The starting design was a 73-residue helical minibinder that laid two helices across the strands of its target, a nuclear transport factor 2 family protein from Bacteroidota.

Target: MKYLLAASMLCFCVICHAQSTDEQAIRAVMNQQVTAWNNGDIESFMQTYLKSDSIMFIGHNGITYGWDSTLAHYKRGYPDRATMGKLTFELKELKPLCGNYYFVVGKFMLEREKGNASGHFDLLFKKVAGKWYIVSDHTS

Starting design: SSEEEEREMARSGMKLLREFVEEAKEKGDRHHMLFLVSVLTFLRGDFRAMGMEEFAREAEEMIRELREALRAQ

Structure prediction before any mutation:
């Protein structure tokens, strides 16, 4: 991403350098995640993670392994709409690592009456059967 | 040439991950180091499956460095 922008300083390179199909799909998954969260639907939010015992989630308070445990972690930490708040993302880096992996860095904001929360996230996405899923998540 | 594009993407991605590895080690950021071990472990497996051994070796080296740093804490 930052290398592509540095290499394509010409106007017509912007016209010729369309956002890749994979990058568009990654952005769509991130939007899906925001929509699910803002509808109060943690189950749908979790569909953006690969359903596997091998995924890893690291939050402020520790490490969770596996899809089921990560779902339980989110349900415990966000028991109601007030605690969930309104989620927004600012995506900072979207970078292919190889054909089946994408690395994403960004910021999140939760707007809540009890006080706003914000932080950074690093995500590893894996493409499985033509669809992109989060397989590793570090949110701080 | 699409193989060369794949290798150029991998090279760029591994350079970014190297920067994150060095930052995490410098700060002693245990959680970030564990996350990077996970990332690099996934990539190492996929690089090997794709026959991209140079990147698999690079990923393995970074994993070793992170594990060493984690043990020193």
């Amino acid at each position: 991403m930052k290398y592509l922008l540095a290499a394509s300083m010409l106007c017509f390179c912007v016209i010729c350098h369309a956002q890749s199909t994979d990058e568009q799909a990654i952005r769509a998954v991130m939007n899906q995640q925001v929509t699910a969260w803002n509808n109060g639907d943690i189950e749908s939010f979790m569909q953006t993670y690969l359903k596997s015992d091998s995924i890893m989630f690291i939050g402020h308070n520790g490490i969770t392994y596996g899809w089921d445990s990560t779902l339980a972690h989110y349900k415990r930490g966000y028991p109601d709409r007030a605690t969930m708040g309104k989620l927004t993302f600012e995506l900072k880096e979207l970078k292919p690592l190889c054909g089946n992996y994408y690395f994403v860095v960004g910021k999140f904001m939760l707007e809540r009456e009890k006080g706003n929360a914000s932080g950074h996230f690093d995500l590893l996405f894996k493409k499985v059967a033509g669809k992109w899923y989060i397989v590793s998540d570090h949110t701080s | 040439s699409s193989e060369e594009e794949e290798r150029e993407m991998a090279r760029s991605g591994m350079k970014l991950l190297r920067e994150f590895v060095e930052e995490a080690k410098e700060k002693g950021d245990r959680h970030h180091m564990l996350f990077l071990v996970s990332v690099l472990t996934f990539l190492r497996g996929d690089f090997r499956a794709m026959g991209m051994e140079e990147f698999a070796r690079e990923a393995e080296e970074m994993i070793r460095e992170l594990r060493e740093a984690l043990r020193a804490q």

Helix 1 ran along the target's Lys95 to Gly99 and reached Phe103 and Val105. Helix 2 stretched from the target's Ile58 and His138, across Asp122 and Leu124, to Tyr101. All structures and binding effects described here were computed, and none was measured in an experiment.

The first step made the edit A10L in helix 1, where alanine grazed the target's Leu97. It was predicted to be deleterious. Leucine packed against the target's Cys98, but the contacts did not explain the setback.

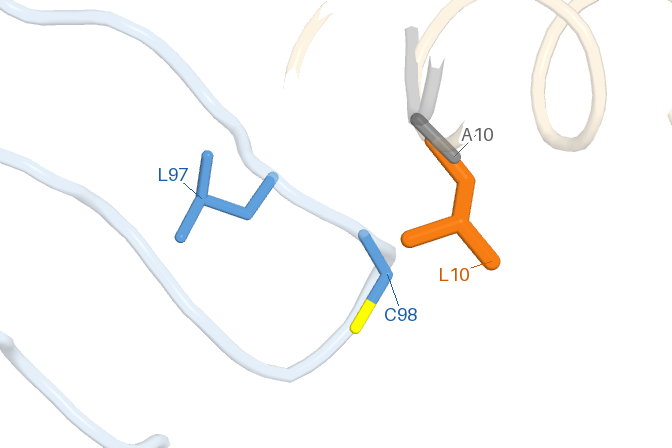
A10L beside the target's Leu97 and Cys98, with the old side chain gray, the new one orange and target residues blue. Dashes in these pictures mark polar contacts in a single prediction; the text goes by what most predictions agree on, which may be fewer bonds.

E6L replaced a helix 1 glutamate that hydrogen-bonded to the backbone of the target's Gly99. The predicted effect was deleterious. Leucine only brushed the target's Cys98 and Gly99, apparently giving up a polar anchor for very little packing.

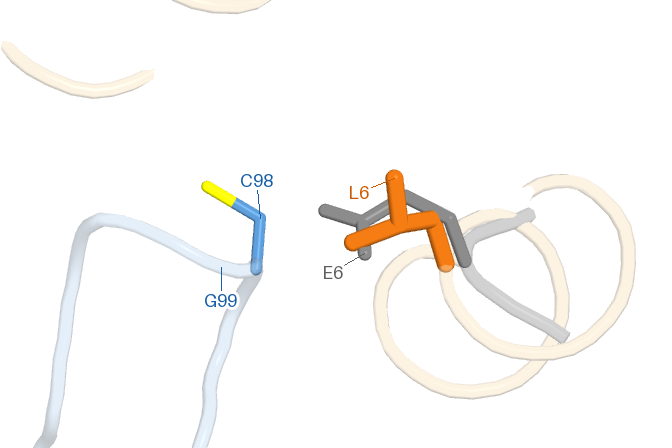
E6L near the target's Cys98 and Gly99, with the old binder laid onto the new pose.

Leu17, also in helix 1, rested on the target's Leu97 and was changed by L17Y. This was predicted to be strongly deleterious. No reliable binding arrangement emerged, perhaps because the large ring and its hydroxyl could not fit the space leucine had filled.

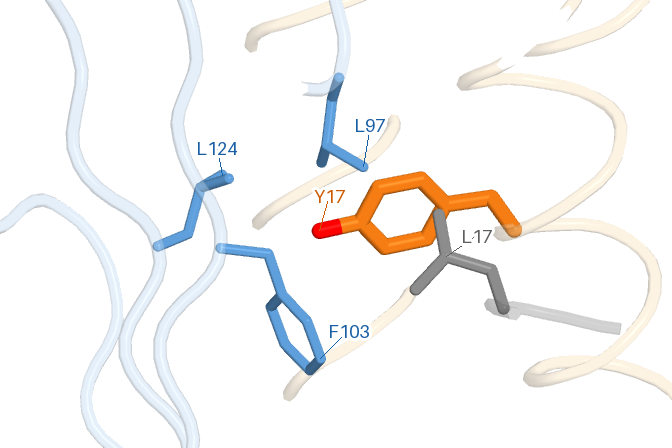
L17Y with the target's Leu97, Phe103 and Leu124.

L16A trimmed the neighboring leucine, which lay against the target's Lys95. The prediction was neutral, and the starting design remained the current lead. Alanine still touched the lysine, suggesting that leucine's extra carbons had added little.

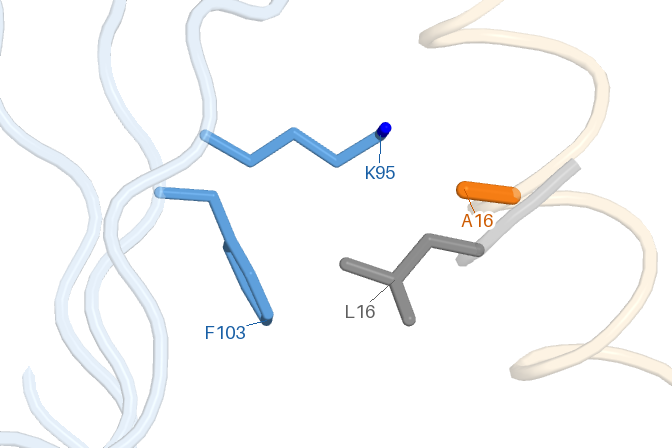
L16A with the target's Lys95 and Phe103.

In helix 2, F42L replaced a ring that contacted the target's Tyr101, Leu124 and Val135. The edit was predicted to be beneficial and entered the current lead. Leucine kept the first two contacts and lost Val135. A smaller side chain may have let the helix settle more comfortably.

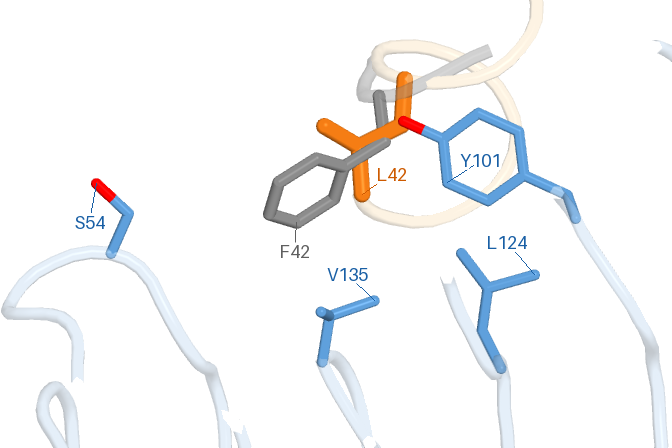
F42L among the target's Ser54, Tyr101, Leu124 and Val135.

The next step, H31N, altered a helix 2 histidine that leaned on the target's Ile58. It was predicted to be beneficial and was carried forward. Asparagine preserved that packing and hydrogen-bonded to the backbone of the target's Gly59. A compact amide plausibly suited this boundary between strand and loop.

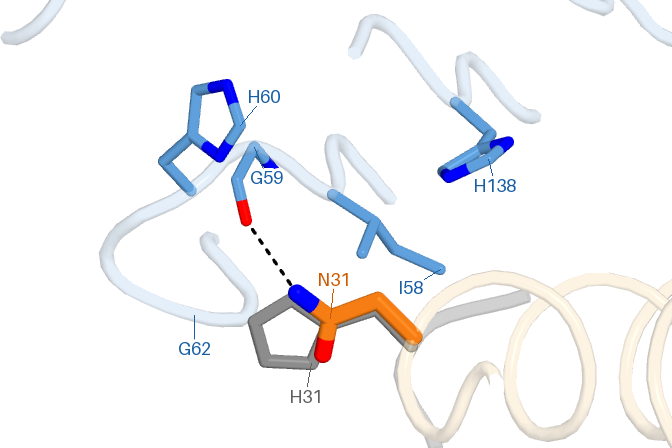
H31N with the target's Ile58, Gly59, His60, Gly62 and His138.

V37I enlarged a helix 2 valine that had no consistent contact with the target. Its predicted effect was neutral, and it was not kept. Isoleucine likewise stayed off the interface. Two contacts present at the start reappeared, from the binder's Phe35 to the target's Leu123 and from its Ser38 to the target's Ser136, without evident benefit.

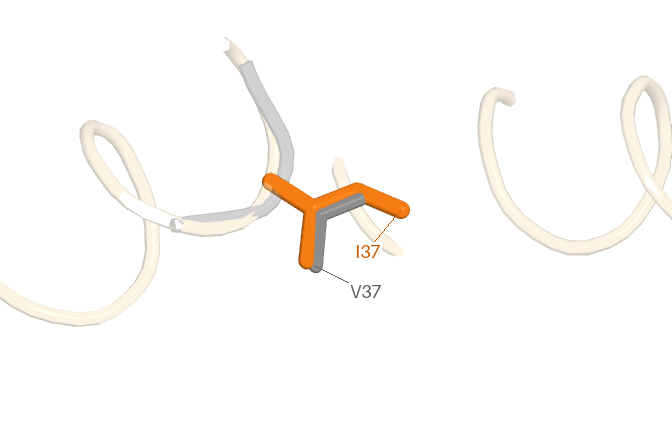
V37I, with no target residue close enough to be drawn.

Leu43 of helix 2 sat against the target's Leu97 and Tyr101. Changing it by L43F was predicted to be severely deleterious. The complex could not be modelled with confidence, so any explanation was tentative, but a rigid ring may have been too bulky there.

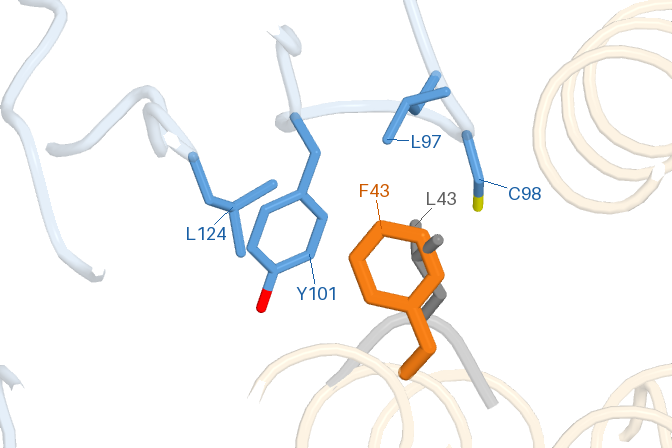
L43F with the target's Leu97, Cys98, Tyr101 and Leu124.

L42A returned to position 42, where leucine in the current lead now packed only on the target's Tyr101. The edit was predicted to be beneficial, and alanine was adopted. It still reached Tyr101. The binder's Phe35 and Ser38 regained the same contacts as with the neutral V37I, so these were unlikely to be the whole reason. The progression from phenylalanine to leucine to alanine suggested a preference for less bulk.

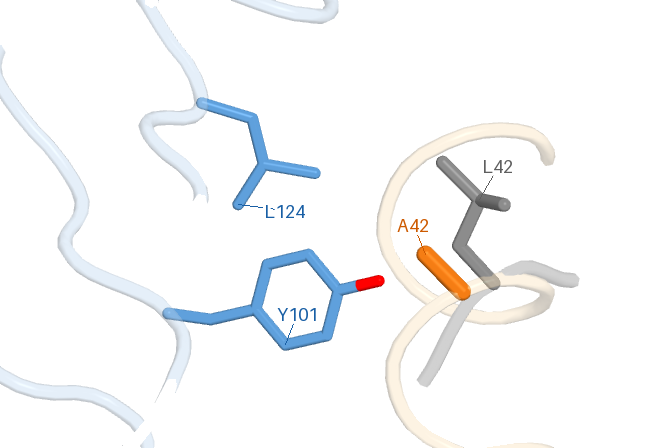
L42A with the target's Tyr101 and Leu124.

G13S added a side chain where helix 1 skimmed the target's Lys95, Pro96 and Leu97. The predicted result was strongly deleterious. Serine packed on Leu97 and hydrogen-bonded to the backbone of the target's Cys98, but the binder's Leu17 lost its hold on Leu97. Glycine had probably allowed a close approach that even serine disturbed.

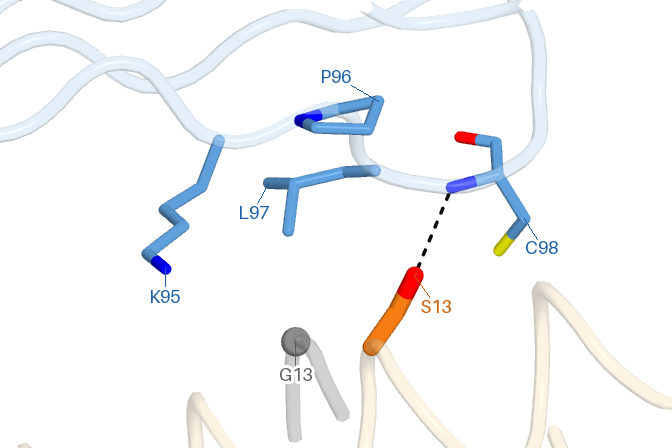
G13S against the target's Lys95, Pro96, Leu97 and Cys98.

His32 of helix 2 hydrogen-bonded to the target's Asp122 and packed against its His138. The edit H32N was predicted to be highly deleterious. Asparagine still touched His138 and formed a hydrogen bond to it, but the link to Asp122 vanished. Histidine's longer reach to the acidic side chain appeared to be what mattered.

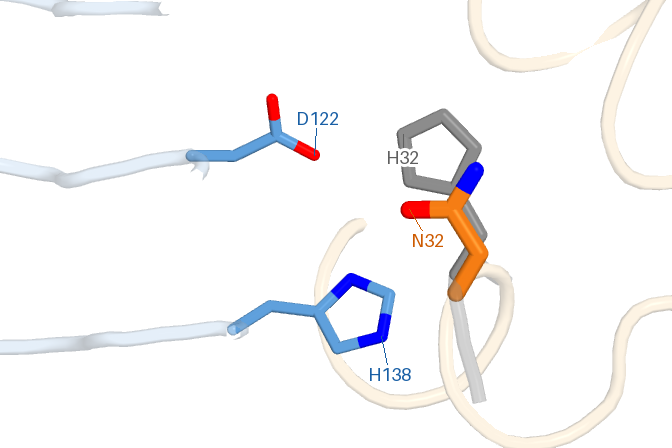
H32N with the target's Asp122 and His138.

F35Y added a hydroxyl to the helix 2 ring nestled among the target's Ile58, Phe103, Asp122, Leu123 and Ser136 to His138. A strongly deleterious effect was predicted. Tyrosine gained the target's Met56 and a hydrogen bond to the Asp122 backbone, while the binder's Phe20 also reached Asp122. However, tyrosine lost Phe103 and Leu123, suggesting that accommodating the hydroxyl displaced the ring.

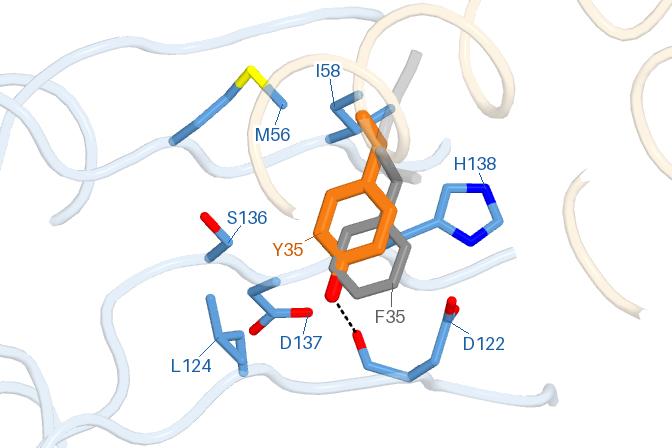
F35Y among the target's Met56, Ile58, Asp122, Leu124, Ser136, Asp137 and His138.

L43Q put a polar side chain in place of the leucine touching the target's Leu97 and Tyr101. It was predicted to be sharply deleterious. Glutamine kept Leu97 and hydrogen-bonded to the target's Cys98 backbone, but lost Tyr101. The binder's Asp46 picked up the target's Gly99, while its Leu17 left Leu97. Together with L43F, this implied a need for both leucine's size and its nonpolar character.

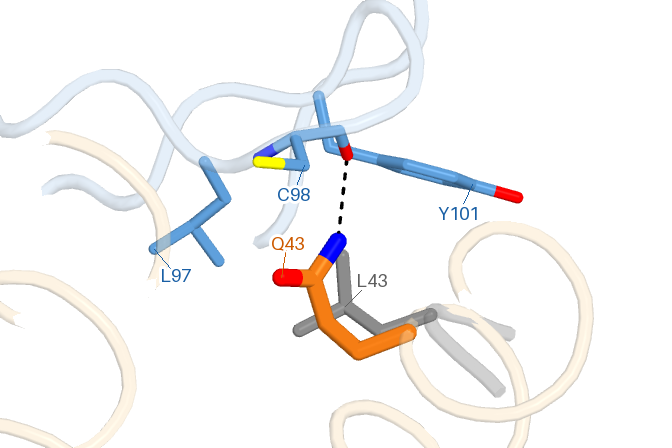
L43Q with the target's Leu97, Cys98 and Tyr101.

L16F enlarged the helix 1 leucine that by now touched the target's Lys95 and Phe103. The edit was predicted to be beneficial and joined the current lead. Phenylalanine kept both contacts and extended to the target's Glu93, while the binder's Val39 gained Phe103. Since alanine had matched leucine, the advantage probably came from a broad ring covering surface that neither could reach.

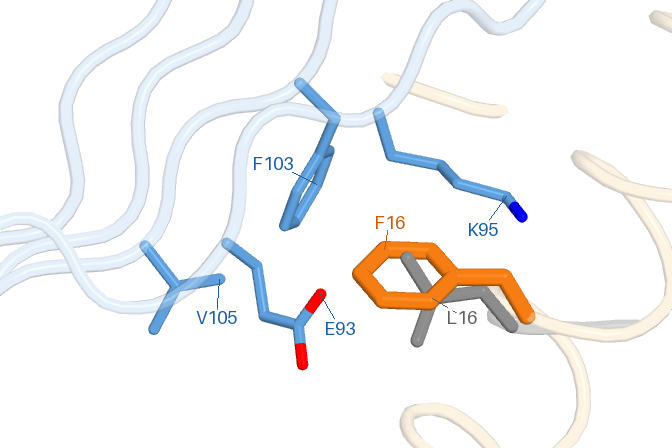
L16F with the target's Glu93, Lys95, Phe103 and Val105.

F35L removed the ring that contacted the target's Phe103, Asp122, Leu123 and Ser136 to His138. The prediction was strongly deleterious. Leucine missed Leu123 and Asp137, and the binder's Leu17 lost the target's Phe103. Leucine seemingly underfilled a site that tyrosine had also fitted poorly.

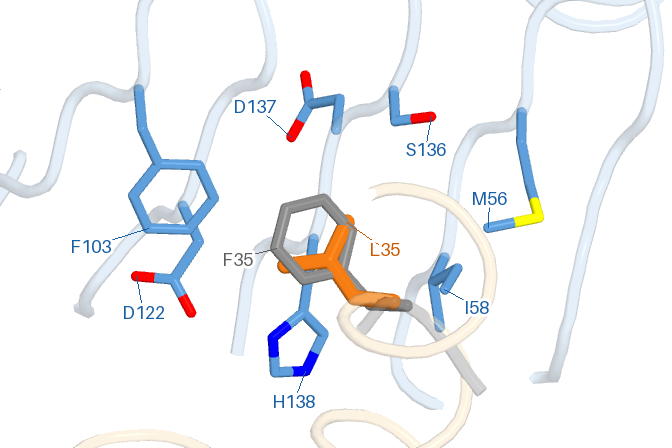
F35L among the target's Met56, Ile58, Phe103, Asp122, Ser136, Asp137 and His138.

In helix 3, L70I changed a leucine with no lasting target contact. It was predicted to be neutral, leaving the current lead unchanged. Isoleucine also stayed clear of the target, as expected for a conservative swap away from the interface.

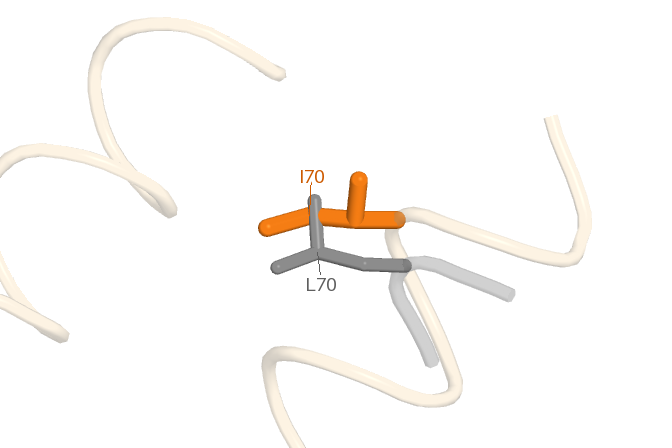
L70I, with no target residue near enough to be drawn.

S38D replaced the helix 2 serine that hydrogen-bonded to the target's Ser136. The predicted effect was neutral, and serine was retained. Aspartate kept the bond and touched the target's Met56, suggesting that either small polar residue could serve.

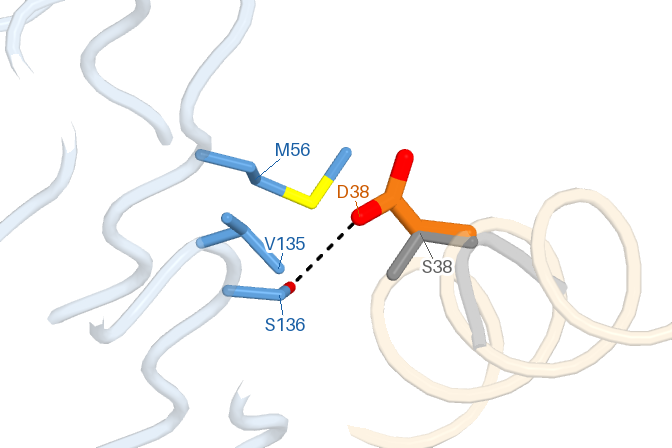
S38D with the target's Met56, Val135 and Ser136.

The best design overall carried L16F, H31N and F42A, the last reached by way of leucine. It was predicted to be far better than the start, with a confidently modelled interface.

Final design: SSEEEEREMARSGMKFLREFVEEAKEKGDRNHMLFLVSVLTALRGDFRAMGMEEFAREAEEMIRELREALRAQ

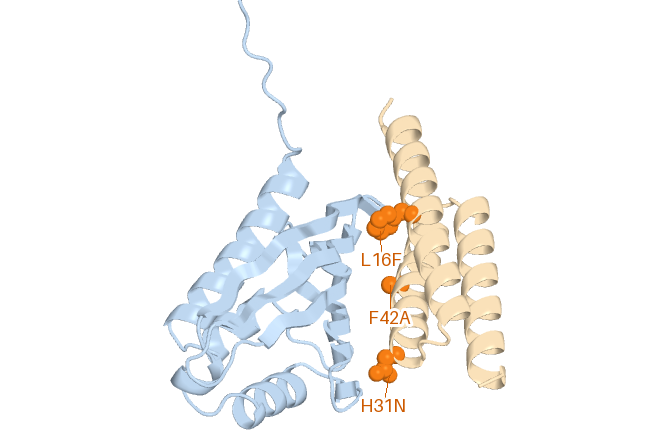
The final complex, with the target pale blue, the binder pale orange and side chains that differ from the start as orange spheres.

The predictions favored a binder anchored by Phe35 against the target's Phe103, Asp122, Leu123 and Ser136 to His138, with His32 hydrogen-bonding to Asp122. Around the target's Leu97, they favored leucines at binder positions 17 and 43 and no side chain at 13. Binder position 16 did best with an aromatic ring over the target's Glu93, Lys95 and Phe103, and position 42 with a small alanine against Tyr101. Polar groups suited the margins: Glu6 at the target's Gly99 backbone, serine or aspartate at 38 by its Ser136, and Asn31 by its Ile58, although that asparagine's hydrogen bond was absent from the final model.

The predictions argued against extra bulk at binder positions 10, 13, 17, 42 and 43, against leucine at 6, and against replacing His32 or Phe35 even with similar residues. Above all, they disfavored gaining a hydrogen bond at the expense of established contacts, as happened at positions 13, 32, 35 and 43.